The target is a DUF1902 domain-containing protein from Eubacteriales, possibly a single domain of it: MKYVVFSCETADPEQEIGCTYGIYAENLRISDITSIREEAEELAALLNRMEVSPIHFRDVVEDFVEEKSSL

The starting binder is an antibody Fv with heavy and light variable domains: VH: EVQLVESGGGLVQPGGSLRLSCAASGFTLNNYFIHWVRQAPGKGLEWVASIFNNGGLTSYADSVKGRFTISADTSKNTAYLQMNSLRAEDTAVYYCARSEDNYSDRKLERVKLYFSYWGQGTLVTVSS VL: DIQMTQSPSSLSASVGDRVTITCRASQSISNYLAWYQQKPGKAPKLLIYSASSLQSGVPSRFSGSRSGTDFTLTISSLQPEDFATYYCQQWDSYPLTFGQGTKVEIK

Predicted complex (target, then binder):
């Protein structure tokens, strides 16, 4: 399974909403994980290095996000 | 209004090349999965290739891997199918199609890889 | 690869008849199946997505259902404009695959 980063656009003509980032895993996705591309890339690298099963994809994402917000 | 308009079909000899274009309007192509689906005369539908340009994702049917390349030019809102080493069995009407896109906030989702919008098709004939 | 076996390959029916078309997947695809209608010389048109969800603008006489790996498209009361070829397509995994089609002819 290969995990790749994509940008989730929420275009606001007033420029109040920036880019967020999500992750695709072939036919699965989780959008709006973080507004920081480098965090999304770090998470994708973790998912790929650990060869995370699709059934654990969401749990790993949630744990990662919780860890980043507690720092 | 969502529209997809294919062009670039024609007559070509075996071993030749063609590039098909799919001009999109009414939506930003970079944010959607775009597909090529072909139909040989009197036959059924066959998926050929898909692109999600935003994520750098491409996929190909085994029958075209190594010969066809799907790409997109976001400045022109256009997808392309470069077809090399053409064979008689590549003769078909080639349709461009788009999948739906409805992102959900941080939920695990199945990618919706069905074809909500279709172009009119462009005919490719590979014949001596 | 997931093979989609569609039946029958063709049928004839009268206006007002109930018509059913079956598509079988070679393995579990959950509800990740779509149905299309194609009229001669035209591009396909999406009818049903996610096995049973009706696409916007499609008449309510069209419906879809699933039982395991067997999927059914039903036209509750056939109309003259329903003369077409119908295709199923799985979107569970790549390669995306279609059934062979069912041609519906009106008597």
């Amino acid at each position: 399974m290969k995990y790749v980063v994509f940008s989730c656009e929420t275009a606001d003509p007033e420029q109040e909403i920036g880019c967020t980032y999500g992750i695709y895993a072939e036919n699965l996705r989780i959008s709006d994980i973080t507004s920081i591309r480098e965090e999304a890339e770090e998470l994708a690298a973790l998912l790929n290095r650990m060869e995370v099963s699709p059934i654990h994809f969401r749990d790993v994402v949630e744990d990662f996000v919780e860890e980043k917000s507690s720092l | 209004e969502v529209q997809l308009v294919e062009s670039g079909g024609g007559l070509v000899q075996p071993g030749g090349s063609l590039r098909l274009s799919c001009a999109a309007s009414g939506f930003t192509l970079n944010n959607y999965f775009i597909h090529w689906v072909r139909q040989a005369p009197g036959k059924g539908l066959e998926w050929v290739a898909s692109i999600f340009n935003n994520g750098g994702l491409t996929s190909y049917a085994d029958s075209v891997k190594g010969r066809f390349t799907i790409s997109a030019d976001t400045s022109k809102n256009t997808a392309y199918l470069q077809m090399n080493s053409l064979r008689a069995e590549d003769t078909a009407v080639y349709y461009c199609a788009r999948s739906e896109d409805n992102y959900s906030d941080r939920k695990l989702e199945r990618v919706k890889l069905y074809f909500s919008y279709w172009g009119q098709g462009t005919l490719v004939t590979v014949s001596s | 690869d997931i093979q989609m076996t569609q039946s029958p390959s063709s049928l004839s029916a009268s206006v007002g008849d109930r018509v059913t078309i079956t598509c079988r997947a070679s393995q579990s695809i959950s509800n990740y199946l779509a149905w299309y209608q194609q009229k001669p010389g035209k591009a396909p048109k999406l009818l049903i997505y996610s096995a049973s969800s009706l696409q916007s603008g499609v008449p309510s006489r069209f419906s879809g259902s699933r039982s395991g790996t067997d999927f059914t498209l039903t036209i509750s009361s056939l109309q003259p404009e329903d003369f077409a070829t119908y295709y199923c397509q799985q979107w569970d995994s790549y390669p995306l695959t279609f059934g062979q089609g069912t041609k519906v002819e009106i008597k």

Numbering runs sequentially along each chain. Binder residues are marked heavy or light, and all others belong to the target. The structures, and every judgment of whether binding rises, falls or holds, are computed rather than measured.

The site centers on strands carrying Val4, Phe6, Tyr24 and Leu28 to Ile30. Beside them lie loop residues, including Asn27 and Ser31 to Ile33, and the helical residues Phe57, Arg58 and Val65. Heavy CDR-H1 and CDR-H2 approach Tyr24 and its surroundings, the long CDR-H3 runs along Asn27 to Ile33, and light CDR-L3 reaches Asn27. The starting design is the first lead.

## Variant 1: heavy 101, 103 and 111

Heavy Asp101Tyr, Tyr103His and Val111Pro together are predicted to place the variant far below the current lead. No reliable pose emerges, so the new contacts are unknown.

In the lead, heavy Asp101 forms a salt bridge with Arg29, heavy Tyr103 rests against Phe6, Arg29 and Ser31, and heavy Val111 shares a backbone hydrogen bond with Asn27. Tyrosine lacks aspartate's charge and proline lacks a backbone NH. Either could matter, but the effects cannot be separated.

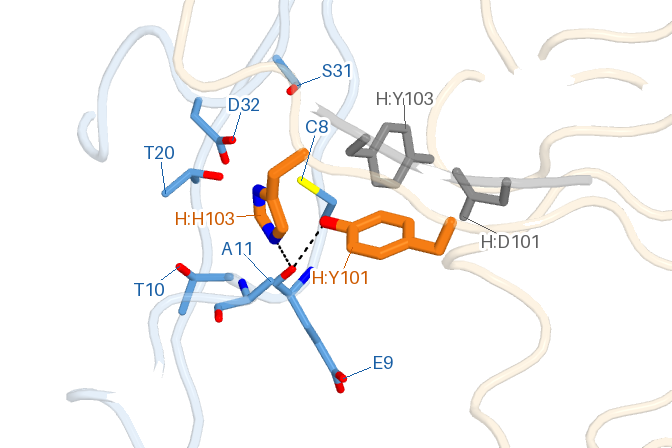
Heavy Tyr103His and Asp101Tyr are shown with target Cys8, Glu9, Ser31 and Asp32, with old side chains gray, new ones orange and target residues blue. These views use one predicted model apiece and draw its polar contacts as dashes; some don't hold up in repeat predictions, and the text doesn't count them.

## Variant 2: heavy 52, light 92 and 93

With heavy Phe52Leu, light Asp92Val and light Ser93Arg, predicted engagement with the target fades.

Heavy Phe52 lies against both Phe6 and Tyr24, whereas leucine reaches only Tyr24. Light Val92 keeps the backbone hydrogen bond to Asn27, and light 93 only grazes that residue in either form. Lost aromatic packing is a plausible cause, though it is not tested alone.

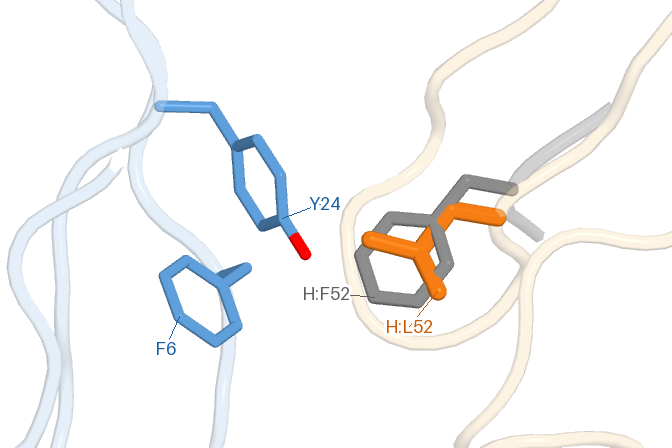
Heavy Phe52Leu is shown with target Phe6 and Tyr24.

## Variant 3: heavy 105

The heavy Asp105Ser variant's modelled affinity is higher than that of the current lead.

Aspartate puts a negative charge close to Asp32. Serine is small and neutral, and just brushes Ser31 and Asp32. The gain probably comes from relieving repulsion, and this variant becomes the lead.

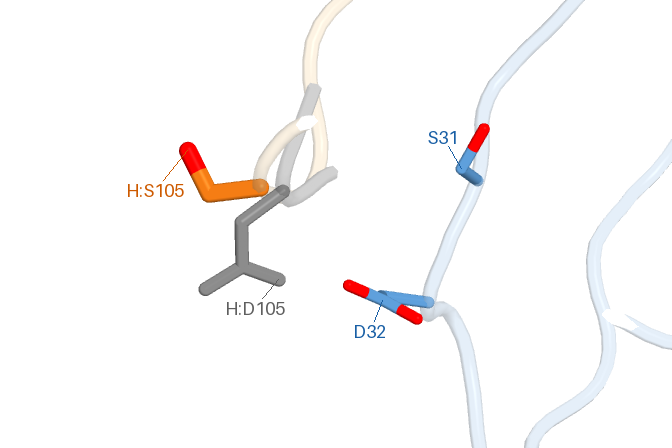
Heavy Asp105Ser is shown with target Ser31 and Asp32.

## Variant 4: heavy 104, 107 and 108

As a result of heavy Ser104His, Lys107Ser and Leu108Tyr, much of the predicted affinity is lost.

Heavy Leu108 nestles against Ile30 and Phe57. Tyrosine instead meets Leu28, Ile30 and Arg58, giving up Phe57. Heavy Ser107 gains a backbone hydrogen bond with Ser31, while heavy His104 scarcely reaches Asp32. A larger, more polar ring may suit the hydrophobic patch poorly, but any of the three changes could contribute.

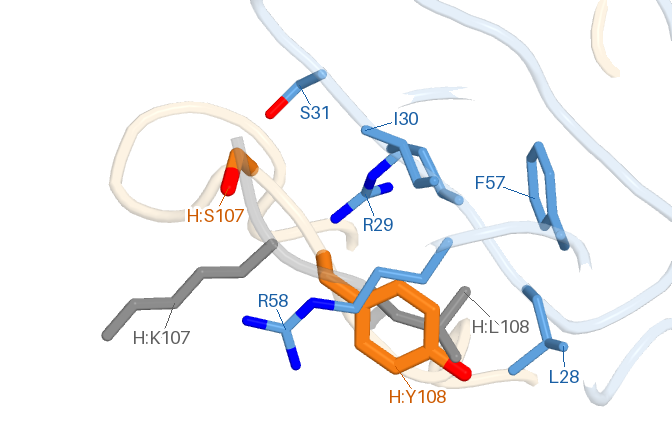
Heavy Leu108Tyr and Lys107Ser are shown with target Leu28 to Ser31, Phe57 and Arg58.

## Variant 5: heavy 106

The computed verdict on heavy Arg106Ile is sharply reduced binding.

Arginine donates hydrogen bonds to the backbone of Asp32 and Ile33 and leans on Ile33 and Val65. With isoleucine, the complex cannot be modelled with confidence. A short, branched hydrocarbon offers neither the reach nor the donors, suggesting that arginine anchors this end of the loop.

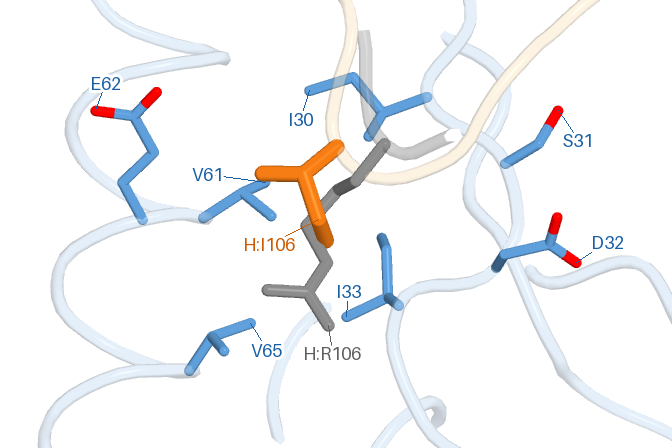
Heavy Arg106Ile is shown with target Ile30 to Ile33 and Val65.

## Variant 6: heavy 57

Prediction places heavy Leu57Asn below the current lead.

Leucine spans Val4 and Tyr24, while asparagine retains only Tyr24. Nearby, heavy Asn54 loses its contact with Phe6 and its hydrogen bond to the Ser7 backbone. A polar amide appears to be a poor cover for this nonpolar strand surface.

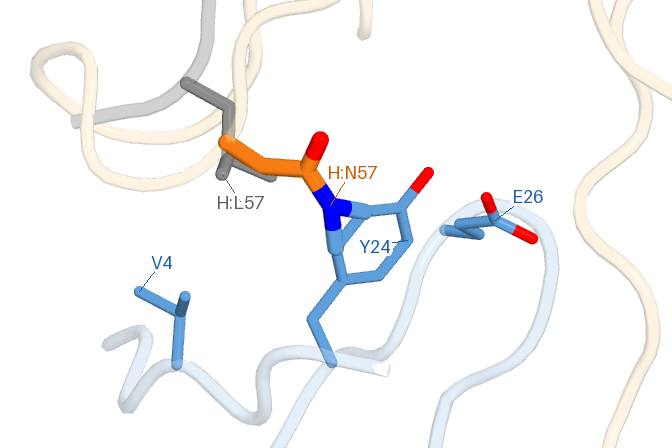
Heavy Leu57Asn is shown with target Val4, Tyr24 and Glu26.

## Variant 7: heavy 103

With heavy Tyr103Arg, computed engagement with the target intensifies.

Tyrosine contacts Phe6, Cys8 and Ser31 in the lead. Arginine lies against Arg29, bringing two positive charges together, which hardly explains a gain. However, heavy Ser105 now hydrogen bonds to Asp32, and heavy Asn54 gains a backbone hydrogen bond with Ser7 while leaving Phe6. The benefit may come from how the loops settle. This variant becomes the lead.

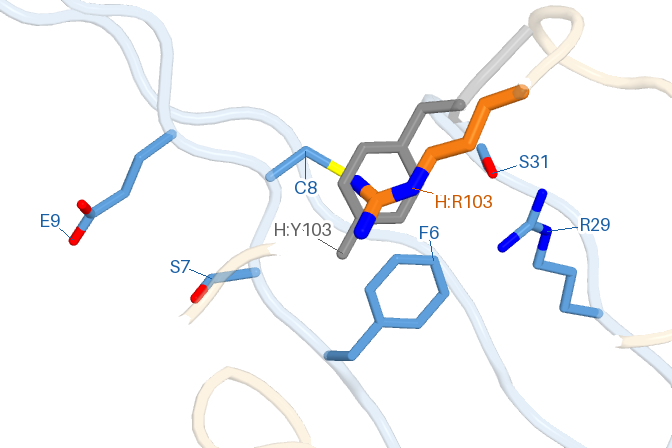
Heavy Tyr103Arg is shown with target Phe6, Cys8, Arg29 and Ser31.

## Variant 8: heavy 107

The heavy Lys107Leu variant's predicted affinity is about the same as the current lead's.

Lysine only skims Arg29, Ile30 and Ser31. Leucine does likewise, adding a faint touch on Arg58. This peripheral position seems not to need a charge. The change is not kept.

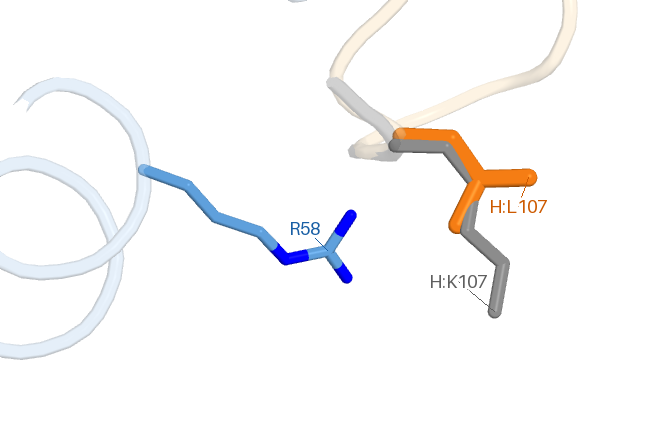
Heavy Lys107Leu is shown with target Arg58.

## Variant 9: heavy 33

As a result of heavy Phe33His, modelled affinity is neither appreciably gained nor lost.

Both rings sit against Tyr24, so a smaller, more polar aromatic apparently serves as well as phenylalanine. The lead stays as it is.

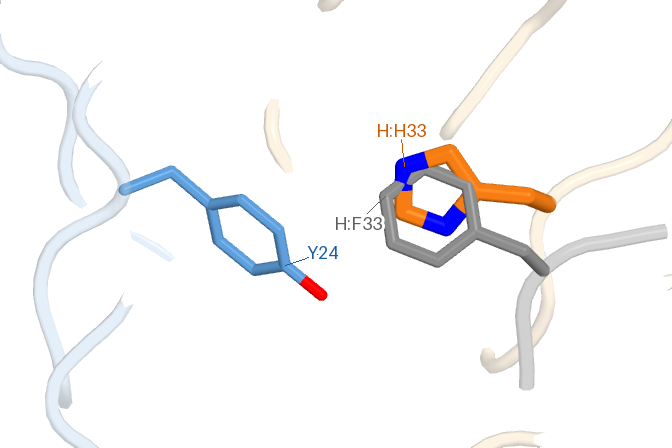
Heavy Phe33His is shown with target Tyr24.

## Variant 10: heavy 104

The predicted verdict on heavy Ser104Leu is greatly reduced binding.

Serine makes only glancing contact with Ser31. Leucine packs against Cys8, but neighboring heavy Arg103 comes away from Arg29. The added bulk may reposition the loop, a cost that the new contact does not repay. Histidine here was also part of a much weaker prediction, consistent with a preference for a small residue.

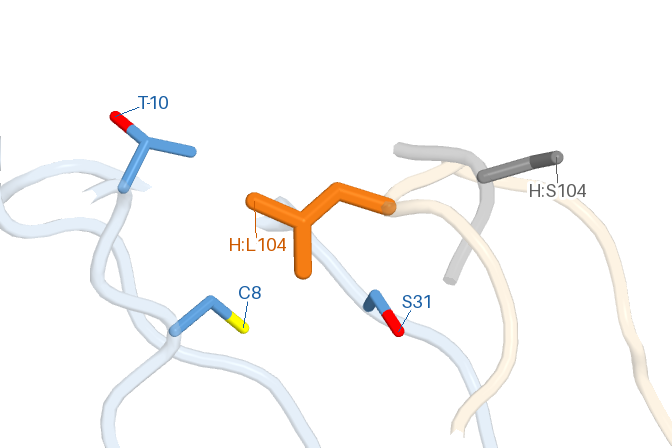
Heavy Ser104Leu is shown with target Cys8, Thr10 and Ser31, with the old binder laid onto the new pose.

## Variant 11: heavy 33, 103 and 111

Heavy Phe33Thr, Arg103Leu and Val111Leu put the variant far below the current lead in predicted binding.

Heavy Thr33 and Leu103 make no lasting target contact, giving up Tyr24 and Arg29 respectively. Heavy Leu111 keeps its backbone bond with Asn27 but trades Tyr24 and Leu28 for Arg29. Tyr24 thus loses two partners, a plausible cost, though no single change can be blamed.

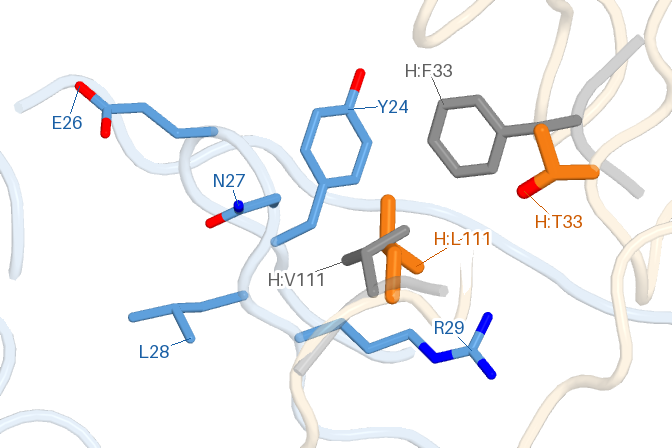
Heavy Val111Leu and Phe33Thr are shown with target Tyr24 and Glu26 to Arg29.

## Variant 12: heavy 33, light 91 and 93

With heavy Phe33His, light Trp91His and light Ser93Ala, predicted engagement remains roughly steady.

Heavy His33 again preserves the Tyr24 contact. The two light positions go from no consistent contact to grazing Asn27, so they seem to contribute little. None of these changes is carried forward from this variant.

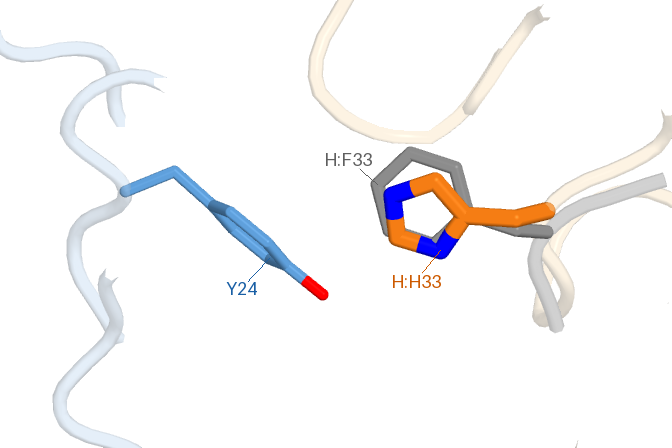
Heavy Phe33His is shown with target Tyr24.

## Variant 13: heavy 28, 33 and 107

The variant combining heavy Thr28Ala, Phe33His and Lys107Val has higher predicted affinity than the current lead.

Heavy 28 stays clear of the target, heavy His33 keeps Tyr24, and heavy Val107 remains peripheral. Elsewhere, heavy Asn102 gains a backbone hydrogen bond to Arg29 and heavy Glu109 adds packing on it, while contact with Leu28 passes from heavy Leu108 and Val111 to heavy Arg110. These shifts do not clearly explain the gain, and heavy Phe33His alone was neutral. All three changes enter the lead.

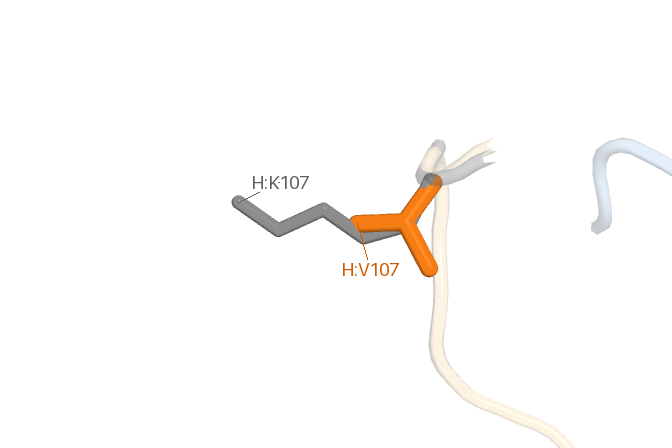
Heavy Lys107Val is shown, with no target residue close enough to be drawn.

## Variant 14: heavy 105, 106 and 109

As a result of heavy Ser105Asp, Arg106Ile and Glu109Lys, predicted affinity falls steeply.

No dependable pose is found. In the lead, heavy Ser105 bonds to Asp32, heavy Arg106 grips the Ser31 to Ile33 backbone, and heavy Glu109 pairs with Arg29. The changes could set like charges against both Asp32 and Arg29, although heavy Arg106Ile was already very damaging alone.

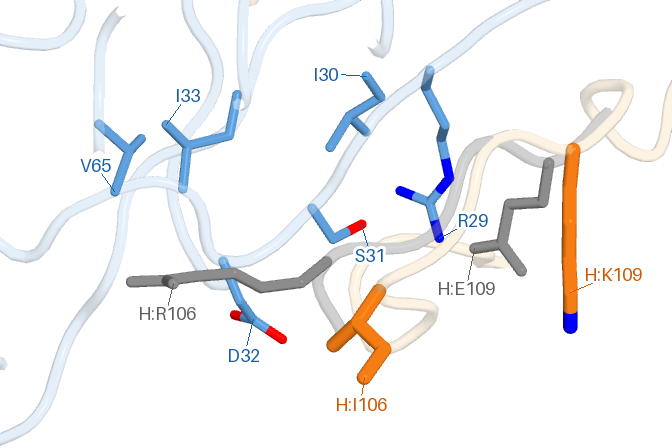
Heavy Arg106Ile and Glu109Lys are shown with target Arg29 to Ile33 and Val65.

## Variant 15: heavy 109

The modelled verdict on heavy Glu109Leu is much weaker binding.

Glutamate holds Arg29 through a backbone hydrogen bond, packing and a salt bridge. Leucine retains only the backbone bond, and heavy Arg103 also loses its packing on Arg29. The carboxylate probably both secures Arg29 and makes the nearby positive charge tolerable.

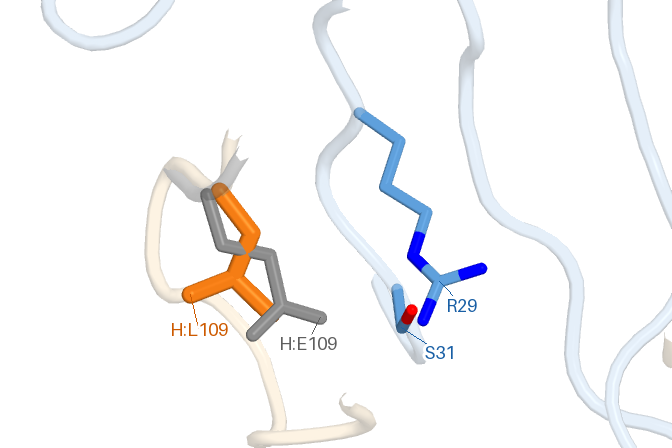
Heavy Glu109Leu is shown with target Arg29 and Ser31.

## The final design

The best design is variant 13, which carries heavy Thr28Ala, Phe33His, Tyr103Arg, Asp105Ser and Lys107Val. It is predicted to bind far better than the start, with a confidently modelled interface.

Its sequence is: VH: EVQLVESGGGLVQPGGSLRLSCAASGFALNNYHIHWVRQAPGKGLEWVASIFNNGGLTSYADSVKGRFTISADTSKNTAYLQMNSLRAEDTAVYYCARSEDNRSSRVLERVKLYFSYWGQGTLVTVSS VL: DIQMTQSPSSLSASVGDRVTITCRASQSISNYLAWYQQKPGKAPKLLIYSASSLQSGVPSRFSGSRSGTDFTLTISSLQPEDFATYYCQQWDSYPLTFGQGTKVEIK

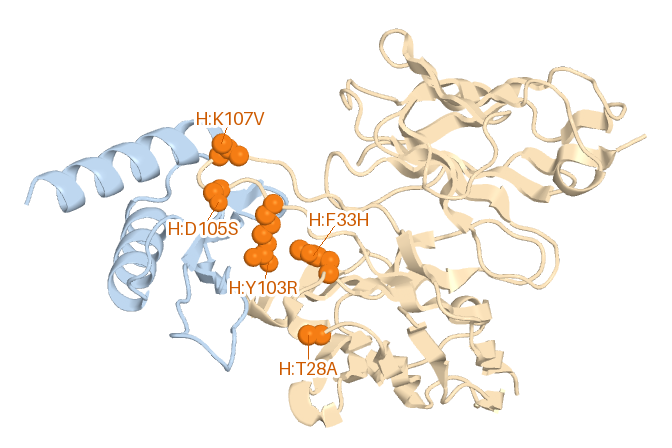
The whole final complex is shown with the target pale blue, the binder pale orange and side chains that differ from the start as orange spheres.

## What this target wants

The predictions favor a CDR-H3 that hydrogen bonds along the backbone from Asn27 to Ile33. The best-supported anchors are heavy Arg106, donating to the Asp32 and Ile33 backbone, and heavy Glu109, pairing with Arg29. Heavy Asp101 also pairs with Arg29 but is never changed alone. Small, neutral serines suit heavy 104 and 105, and arginine outperforms tyrosine at heavy 103.

Around Val4, Phe6 and Tyr24, the models prefer hydrophobic leucine at heavy 57 and accept either phenylalanine or histidine at heavy 33. Heavy Phe52, Val111 and Leu108, the last against Ile30 and Phe57, look worth keeping, though that evidence comes only from combined changes. Heavy 107 and light 91 and 93 appear to allow some variation.

The predictions argue against negative charge beside Asp32, bulk at heavy 104, a polar amide at heavy 57, and hydrocarbon side chains in place of the charged anchors at heavy 106 and 109.